An antibody Fv against nucleoid-associated protein KDA58_15590

A surface that mixes charged side chains with small nonpolar patches sets a binder two tasks: to cover the patches closely, and to compensate any polar group it strips of water. The target here, nucleoid-associated protein KDA58_15590 from a Planctomycetaceae bacterium, presents such a surface across strands, loops and helices. The binder is an antibody Fv.

Target sequence: MFQGLAQMAKLLSNPQEIQNQAQQMKSRLADMRLPGDAAEGRVQVEASGDHRILSISIDEQLLQEGPEIVQGHVLSACNAALERARSAAAQELSQLTSGLGLPGLDKFLG

Starting design: VH: QVQLQESGPGLVAPSQSLSITCTVSGFSLTSFSVNWVRQPPGKGLEWLGMITLGGDTYYNSALKSRLSISKDNSKSQVFLKMNSLHTDDTARYYCARQVGYTLTYWGQGTTLTVSS VL: DIVLTQSPASLSASVGETVTITCRASGNIYGLGAWYQQKQGKSPQLLVYYTDELKDGVPSRFSGSGSGTQYSLKINSLQPDDFGSYYCQHYDKGITTFGGGTKLEIK

Backbone model:
């Protein structure tokens, strides 16, 4: 409690440190790589902690099953990757806010 | 069916170089990443590196200066090269196909002995 | 770099017992825990991924659990075929790390 209040006061009294912390968090979220997959790995997706799909890989043989089947697997893989990315981002923010005495701020992202 | 098979020299003298080939079938190297893992006798697994479907490479930081991974997509082959061998490099060497973040299919491994 | 500390390094147990193997990471693994089994003279085989999902064909007496930096593999009703070595895994941005291993021996 005393440490949390002192850290908060230090943070609020230094606008440049607030900006540095925000930029560092933005960079960490952008650097996250969370996987999602479907069709036994024949569709593989990677998402970042800032809610971007970074890559989609589709096995060539899966394409022969037709567009509706492929679209369903891609949708499933993307949603799995994004959910893992959201969860990872929330965990990262929760760790930061606990260290700063600001529990619960992680729910703001979700 | 997914298969991976390693082939290498078996026995190599210290200070020489290792070259091991992983031949794959049942999948395309343009669709999946392949990893190299070794296991010294009686010891645990040590990850060596990975080559992605796009050809980017990642290496164990402790071994990076001695390792090179490459592939030939058209021949379905992945290559491991390791320079400046020591007796501590004696191990069974595996290649494995990555799905997501896990190594789901493994070769049988090939044994390398480094001895004078 | 994330360090994995796997415990115990060796474990003796009788058929029918329940055992638990633990992996502790030096940083958050974001639910990407995985476990491998290696029987004597064989290649490793994936047992568990995404911390608690069993690979197809793995008996239900195996279970994974964990969150944050710690995750575990539990084997209920140990069978003779379960003896061997077990490894946990961490993955981050192209880099894979294995735990030091646990040798599970019959008592």
């Amino acid at each position: 409690m005393f440490q949390g209040l002192a850290q908060m006061a230090k943070l609020l009294s230094n606008p440049q440190e607030i900006q540095n912390q925000a930029q560092q968090m933005k960079s960490r979220l952008a650097d996250m790589r969370l996987p999602g997959d479907a069709a036994e790995g024949r569709v593989q997706v990677e998402a970042s902690g800032d809610h971007r799909i970074l890559s989609i890989s589709i096995d060539e043989q899966l394409l022969q099953e037709g567009p509706e089947i492929v679209q369903g697997h891609v949708l499933s893989a993307c949603n799995a990757a994004l959910e893992r990315a959201r969860s990872a981002a929330a965990q990262e923010l929760s760790q930061l806010t606990s260290g700063l005495g600001l529990p619960g701020l992680d729910k703001f992202l979700g | 069916q997914v298969q991976l098979q390693e082939s290498g020299p078996g026995l190599v003298a210290p200070s020489q170089s290792l070259s091991i080939t992983c031949t794959v079938s049942g999948f395309s190297l343009t669709s999946f990443s392949v990893n190299w893992v070794r296991q010294p006798p009686g010891k645990g697994l040590e990850w060596l590196g990975m080559i992605t479907l796009g050809g980017d490479t990642y290496y164990n930081s402790a071994l990076k200066s001695r390792l090179s991974i490459s592939k030939d997509n058209s021949k379905s082959q992945v290559f491991l090269k390791m320079n400046s061998l020591h007796t501590d490099d004696t191990a069974r060497y595996y290649c494995a196909r990555q799905v997501g973040y896990t190594l789901t299919y493994w070769g049988q491994g090939t044994t390398l002995t480094v001895s004078s | 770099d994330i360090v994995l500390t796997q415990s115990p390094a060796s474990l003796s147990a009788s058929v029918g017992e329940t055992v638990t193997i633990t992996c502790r990471a030096s940083g958050n693994i974001y639910g990407l825990g995985a476990w491998y089994q290696q029987k004597q003279g064989k290649s490793p085989q994936l047992l568990v991924y995404y911390t608690d999902e069993l690979k197809d064909g793995v008996p239900s007496r195996f279970s994974g659990s964990g969150s944050g930096t710690q995750y575990s593999l539990k084997i209920n009703s140990l069978q003779p075929d379960d003896f061997g070595s077990y490894y946990c895994q961490h993955y981050d941005k192209g880099i894979t790390t294995f735990g030091g291993g646990t040798k599970l021996e019959i008592k």

Binder residues carry H: for the heavy chain or L: for the light chain, and target residues have no prefix. Numbering runs sequentially along each chain and follows no antibody convention. All structures and binding effects described here are computed, and none is measured.

In the starting design, L:Tyr30, L:Leu32 and L:Tyr50 lie against Met32, Pro35 and Arg84, respectively, and L:Asn28 hydrogen-bonds to Gln91. H:Ser31 bonds to Asp59, H:Phe32 rests on Gly41, and the backbone of H:Gly100 bonds to Gln44. Each mutant is made from, and compared with, the best design so far, called the working design.

1. L:Tyr30Leu replaces a CDR-L1 tyrosine that lies against Met32 and Ala88 and hydrogen-bonds to Glu92. Per the model, binding moves sharply downward relative to the working design. The mutant has no reliable placement on the target and is set aside. Leucine is a reasonable partner for methionine and alanine, so the result suggests that nonpolar character alone is insufficient here.

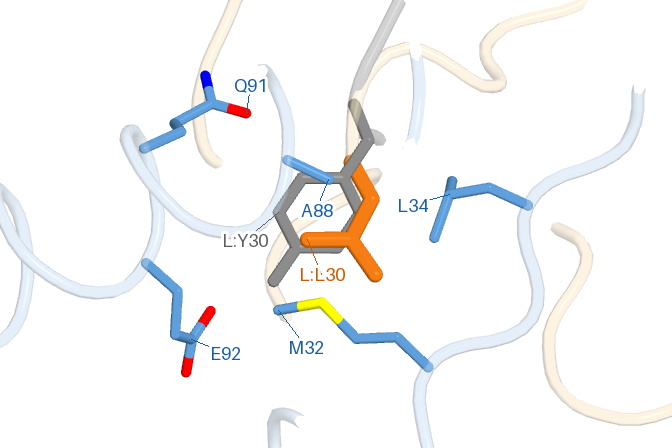
L:Tyr30Leu near Met32, Ala88 and Glu92, with the old side chain gray, the new one orange and target residues blue. Dashes in these pictures mark polar contacts in a single prediction; the description keeps to bonds found in a majority of the models.

2. L:Tyr30Asp puts a short, charged side chain in place of the same ring beside Met32, Ala88 and Glu92. On a computed reading, the edit seems to hurt binding badly, and it is dropped. No dependable complex emerges. A carboxylate would plausibly be costly to bury against nonpolar neighbours and might also repel Glu92.

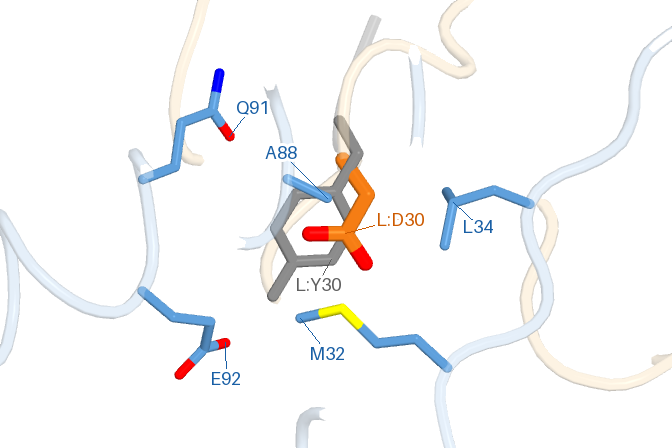
L:Tyr30Asp with Met32, Leu34, Ala88 and Glu92.

3. H:Phe32Asp exchanges the CDR-H1 ring resting on Gly41 for a carboxylate. The mutant is predicted to associate far less readily than the working design, so phenylalanine stays. The new geometry is uncertain. Glycine leaves its backbone open to a flat ring, and aspartate probably covers it poorly while bringing negative charge toward an already acidic region.

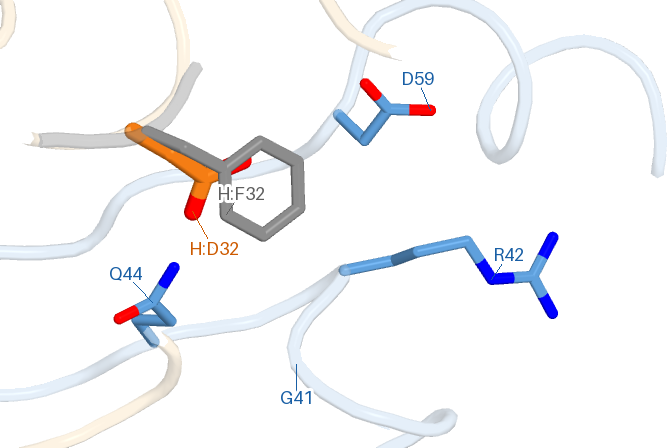
H:Phe32Asp, laid onto the working design's pose, with Gly41, Arg42, Gln44 and Asp59.

4. L:Tyr50Gln alters a CDR-L2 residue that lies along Arg84 and hydrogen-bonds to both it and Asp37. The modelled outcome for engagement of the target is a large loss, and the edit is discarded. The Fv cannot be positioned with confidence. Glutamine can still form hydrogen bonds, so the missing feature may be the broad aromatic face against arginine.

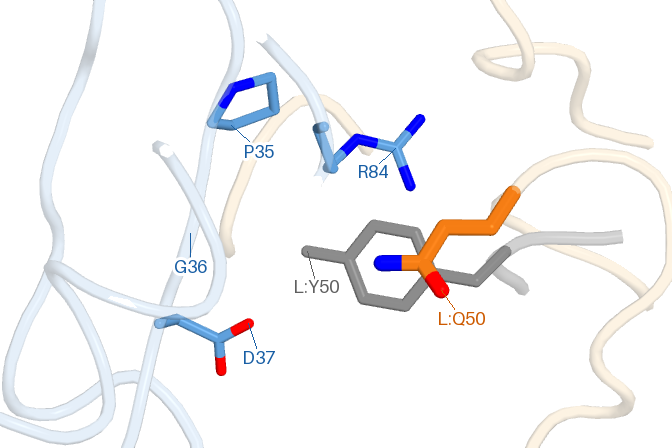
L:Tyr50Gln with Pro35, Asp37 and Arg84.

5. H:Tyr101Trp enlarges a CDR-H3 ring that only grazes Pro35. In short, the edit pushes predicted binding far downward, and tyrosine is retained. No trustworthy arrangement is found, and the slight original contact does not explain so large an effect. The bulkier indole may not fit, or the hydroxyl may matter more than the starting structure shows.

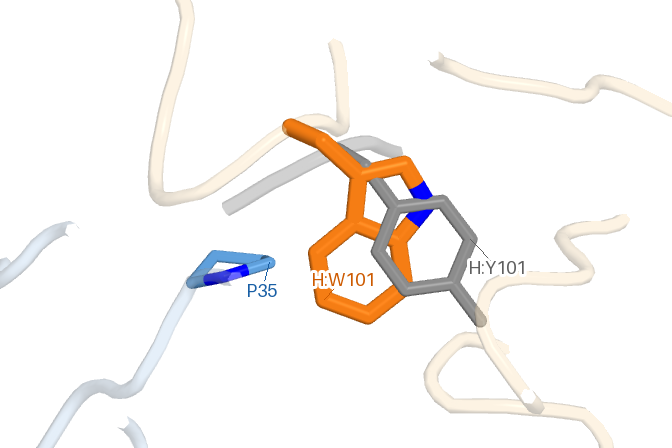
H:Tyr101Trp beside Pro35.

6. L:Leu32Phe places an aromatic ring where a CDR-L1 leucine sits against Pro35. According to the model, binding falls far below that of the working design, which keeps its leucine. The mutant's contacts cannot be assigned reliably. Aromatic rings often pair well with proline, but this space may suit only a smaller, aliphatic side chain.

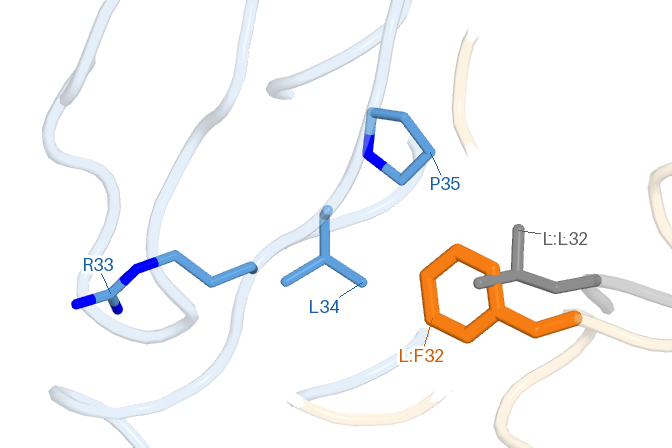
L:Leu32Phe with Arg33, Leu34 and Pro35.

7. L:Tyr30Gly removes the side chain that reaches Met32, Ala88 and Glu92. In the calculation, this appears to harm binding severely, and it is not carried forward. The complex has no well-defined geometry. Glycine presumably leaves the nonpolar patch uncovered and may also loosen the loop.

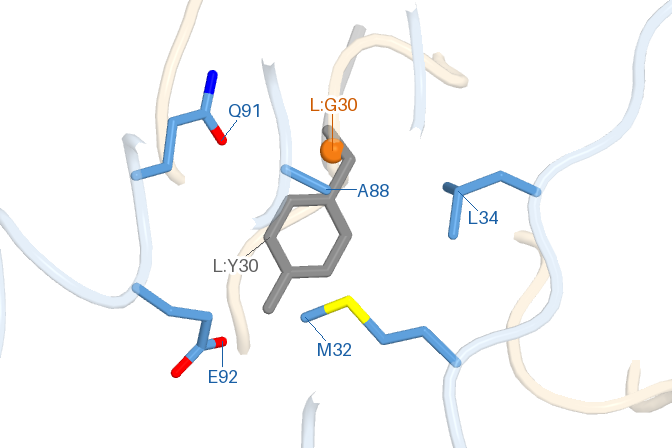
L:Tyr30Gly with Met32, Ala88, Gln91 and Glu92.

8. L:Tyr30Met offers a flexible, unbranched chain to the tyrosine's partners, Met32, Ala88 and Glu92. This mutant is expected to associate much less readily, leaving the working design unchanged. Again the model settles on no convincing complex. As with leucine, being hydrophobic is apparently not enough, which points to shape or rigidity as a further requirement.

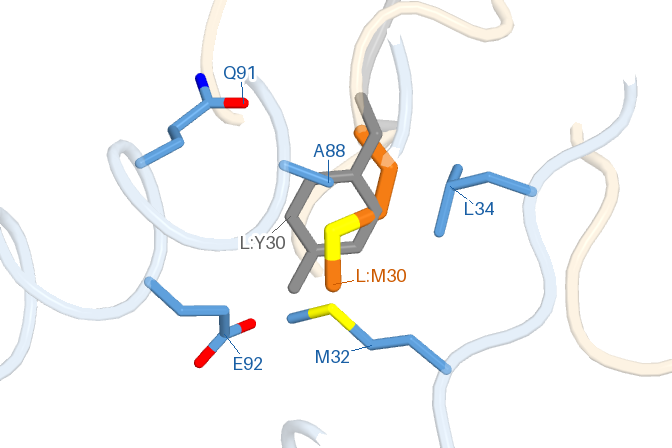
L:Tyr30Met with Met32, Leu34, Ala88 and Glu92.

9. H:Leu53Lys introduces a long, positively charged side chain in CDR-H2, where leucine scarcely reaches Ser57. The computed result for target engagement is a large improvement, and the mutant becomes the working design. H:Lys53 lies against Ser57, and H:Val99 now meets Asp37, although L:Tyr50 loses its hydrogen bond to Asp37. Lysine's reach probably helps, and its charge may suit a surface bearing Glu46 and Asp59, though no salt bridge from it is seen.

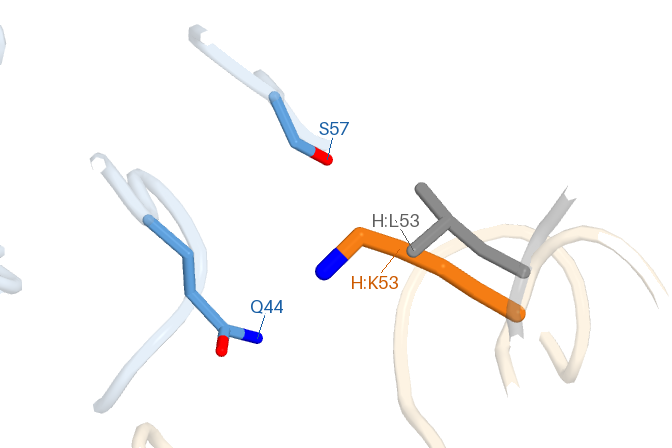
H:Leu53Lys with Gln44 and Ser57.

10. L:Tyr30Ile replaces a ring that, in the new working design, contacts Met32, Ala88, Gln91 and Glu92 and hydrogen-bonds to the last. Per the model, binding moves upward, and the edit joins H:Leu53Lys in the working design. L:Ile30 nestles against Met32 and Leu34, while H:Lys53 gains a hydrogen bond to Ser57. Branching next to the backbone may give isoleucine a compact shape suited to this patch. However, leucine and methionine were tried without H:Lys53, so the contrast cannot be assigned to shape alone.

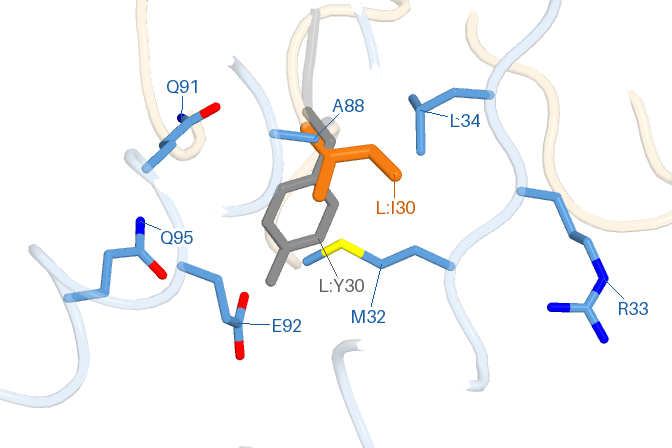
L:Tyr30Ile with Met32, Leu34, Ala88, Gln91 and Glu92.

11. H:Ser28His changes a CDR-H1 serine that has no persistent contact with the target. As computed, the edit seems about neutral for binding, and serine stays. The histidine touches and hydrogen-bonds to Gln61, and H:Tyr101 gains a bond to the Leu34 backbone. Polar contacts at the rim may do little more than replace those already made with water.

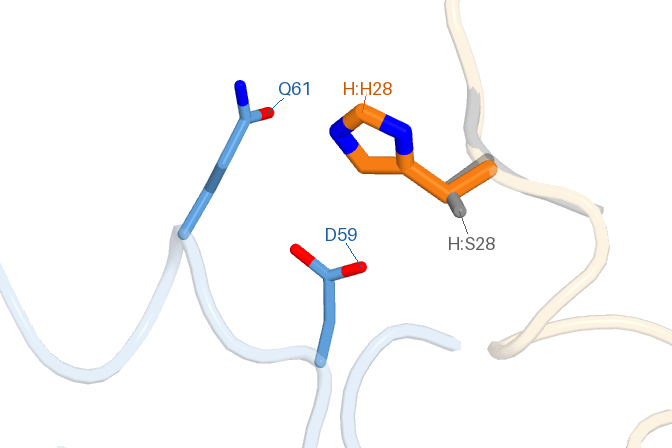
H:Ser28His with Asp59 and Gln61.

12. L:Tyr50Trp widens the ring that now rests against Pro35 and Arg84. The mutant is predicted to associate less readily than the working design and is not kept. Tryptophan stays on Arg84 but trades Pro35 for Leu34, and L:Ile30 gains Ala88. Meanwhile H:Lys53 loses its bond to Ser57, and H:Tyr101 loses its packing and backbone bond at Arg33. The larger ring seems to preserve local contact at the expense of the heavy chain's fit.

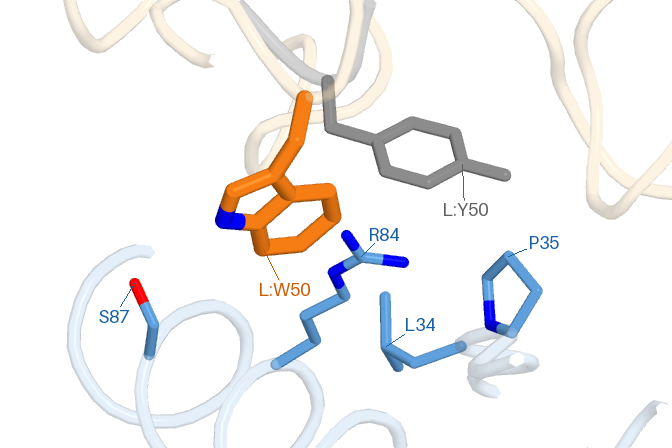
L:Tyr50Trp with Leu34, Pro35, Arg84 and Ser87.

13. H:Val99Ser substitutes a small polar group for the CDR-H3 valine lying against Asp37 and Gly41. The predicted outcome for engagement is a heavy loss, so valine remains. Serine makes no lasting target contact, and the backbone bond from H:Gly100 to Gln44 disappears. Valine probably both fills space and holds the neighbouring backbone in position.

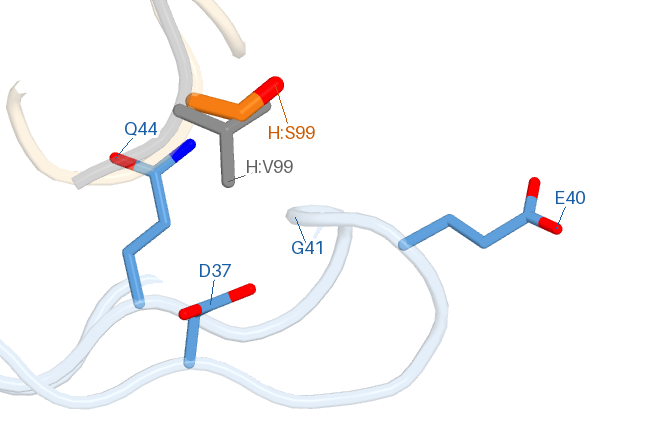
H:Val99Ser with Asp37, Glu40, Gly41 and Gln44.

14. H:Arg97Ser removes a positive charge at the base of CDR-H3, where arginine only brushes Glu40. Overall, the edit pushes modelled binding downward and is rejected. Serine has no stable partner on the target. New hydrogen bonds join the H:Gly26 backbone to Arg42, the H:Ser28 backbone to Asp59, and H:Tyr105 to the Glu40 backbone, but H:Tyr101 gives up its hold on Arg33 and Leu34. Arginine may support the loop's shape or complement the nearby acidic charge.

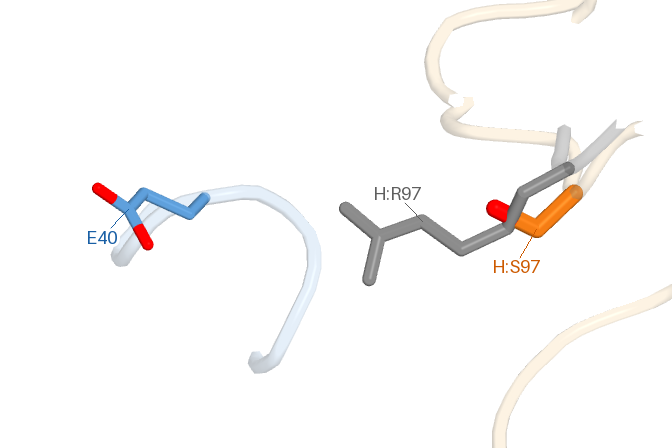
H:Arg97Ser beside Glu40.

15. H:Gly100Ser adds a side chain to the CDR-H3 residue whose backbone bonds to Gln44. In the model, binding drops relative to the working design, and glycine is kept. Serine preserves that bond, touches Pro35 and bonds to Asp37, while L:Tyr50 gains bonds to Arg84 and the Pro35 backbone. Yet the H:Lys53 bond to Ser57 and the H:Tyr101 contacts with Arg33 are lost. Even a small addition may reseat the loop at a cost that outweighs the new bonds.

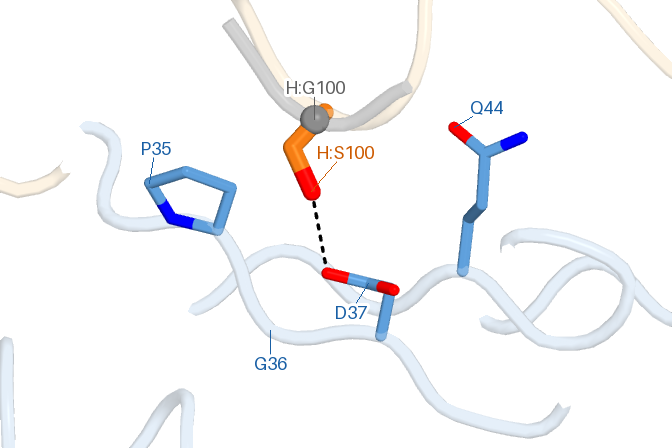
H:Gly100Ser with Pro35, Asp37 and Gln44.

16. H:Phe32Trp enlarges the ring that now covers Gly41 and Arg42. By prediction, the edit seems to hurt binding greatly, and it is left behind. No credible bound arrangement is obtained. Taken with the aspartate mutant, this suggests a position that needs nonpolar cover of about phenylalanine's size.

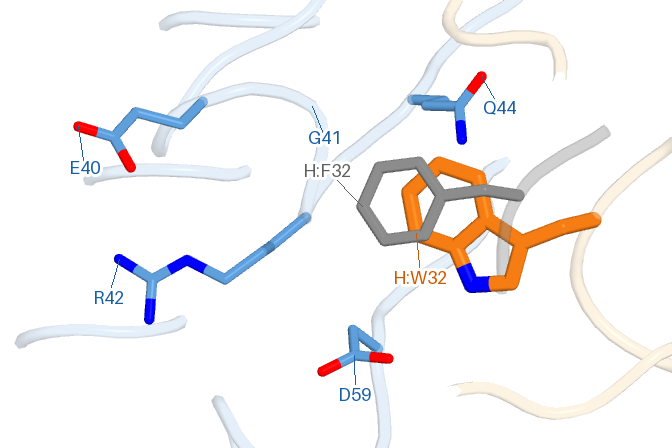
H:Phe32Trp with Glu40, Gly41, Arg42 and Gln44.

17. L:Gly31Leu adds bulk in CDR-L1, where glycine makes only glancing contact with Gln91. The mutant is computed to associate less readily, so the working design stands. Leucine reaches Ala88, and L:Tyr50 bonds to Arg84 and the Pro35 backbone, but H:Lys53 loses its Ser57 bond and H:Tyr101 its Arg33 contacts. The same exchange follows H:Gly100Ser, suggesting that a side chain at either glycine alters how the whole Fv sits.

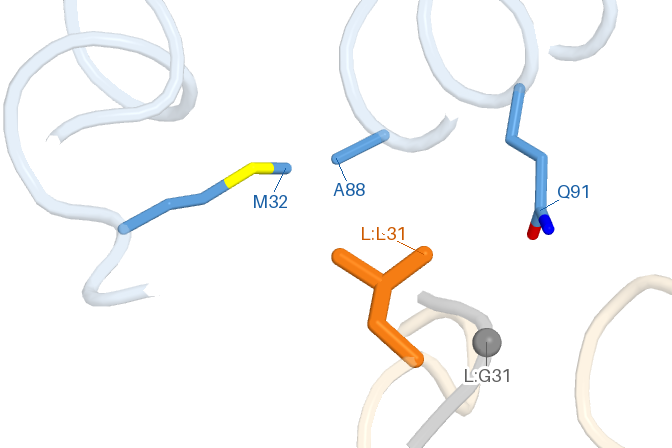
L:Gly31Leu with Met32, Ala88 and Gln91.

18. L:Tyr50Gly deletes the ring that lies against Pro35 and Arg84. Put simply, the edit drives predicted binding steeply downward, and it is not adopted. Glycine hardly reaches Arg84, the Fv shifts on the target, H:Val99 leaves Asp37 and Gly41, and H:Gly100 loses its bond to Gln44. The tyrosine probably acts as a brace that also helps to seat CDR-H3.

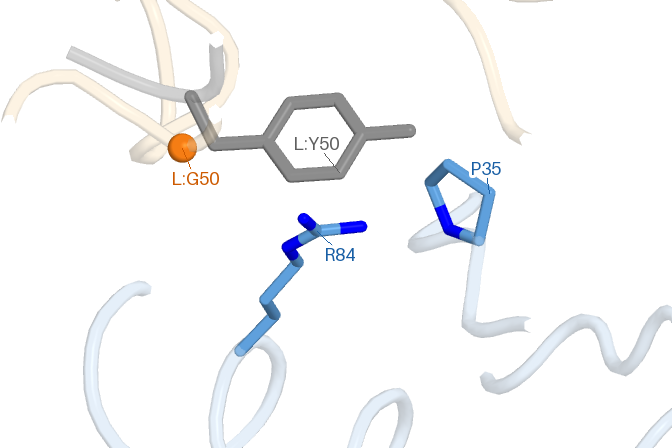
L:Tyr50Gly with Pro35 and Arg84.

The best design overall is mutant 10, which carries H:Leu53Lys and L:Tyr30Ile. It is predicted to bind far better than the starting design, and its interface is modelled with confidence.

Final design: VH: QVQLQESGPGLVAPSQSLSITCTVSGFSLTSFSVNWVRQPPGKGLEWLGMITKGGDTYYNSALKSRLSISKDNSKSQVFLKMNSLHTDDTARYYCARQVGYTLTYWGQGTTLTVSS VL: DIVLTQSPASLSASVGETVTITCRASGNIIGLGAWYQQKQGKSPQLLVYYTDELKDGVPSRFSGSGSGTQYSLKINSLQPDDFGSYYCQHYDKGITTFGGGTKLEIK

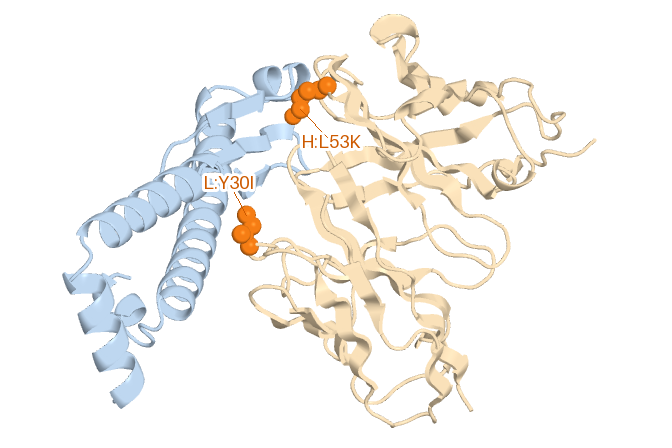
The whole final complex, with the target pale blue, the binder pale orange and the side chains of H:Lys53 and L:Ile30 as orange spheres.

The predictions favor close, size-matched packing along the target from Met32 to Arg42. On the light chain, this means compact aliphatic groups, L:Ile30 and L:Leu32, over Met32, Leu34 and Pro35, with the ring of L:Tyr50 against Pro35 and Arg84. On the heavy chain, it means H:Phe32 over Gly41 and Arg42, a small branched H:Val99 against Asp37 and Gly41, and H:Tyr101 along Arg33 to Pro35, where it also bonds to Glu46 and the Arg33 backbone.

Around this packing, the predictions favor a long, positive H:Lys53 at Ser57, the backbone of H:Gly100 at Gln44, and retention of H:Arg97. The final model also pairs H:Ser31 with Asp59 and L:Asn28 with Gln91, Glu92 and Gln95, and shows salt bridges from L:Glu53 to Arg84 and from L:Lys93 to Asp31, although no mutant tests these.

The predictions disfavor larger rings at H:Phe32, H:Tyr101 and L:Tyr50, phenylalanine at L:Leu32, and aspartate at either packing position where it was tried. They also argue against shrinking L:Tyr50 or H:Val99 and against adding side chains at H:Gly100 or L:Gly31. On this target, a new contact is a poor guide to predicted binding unless the rest of the interface stays seated.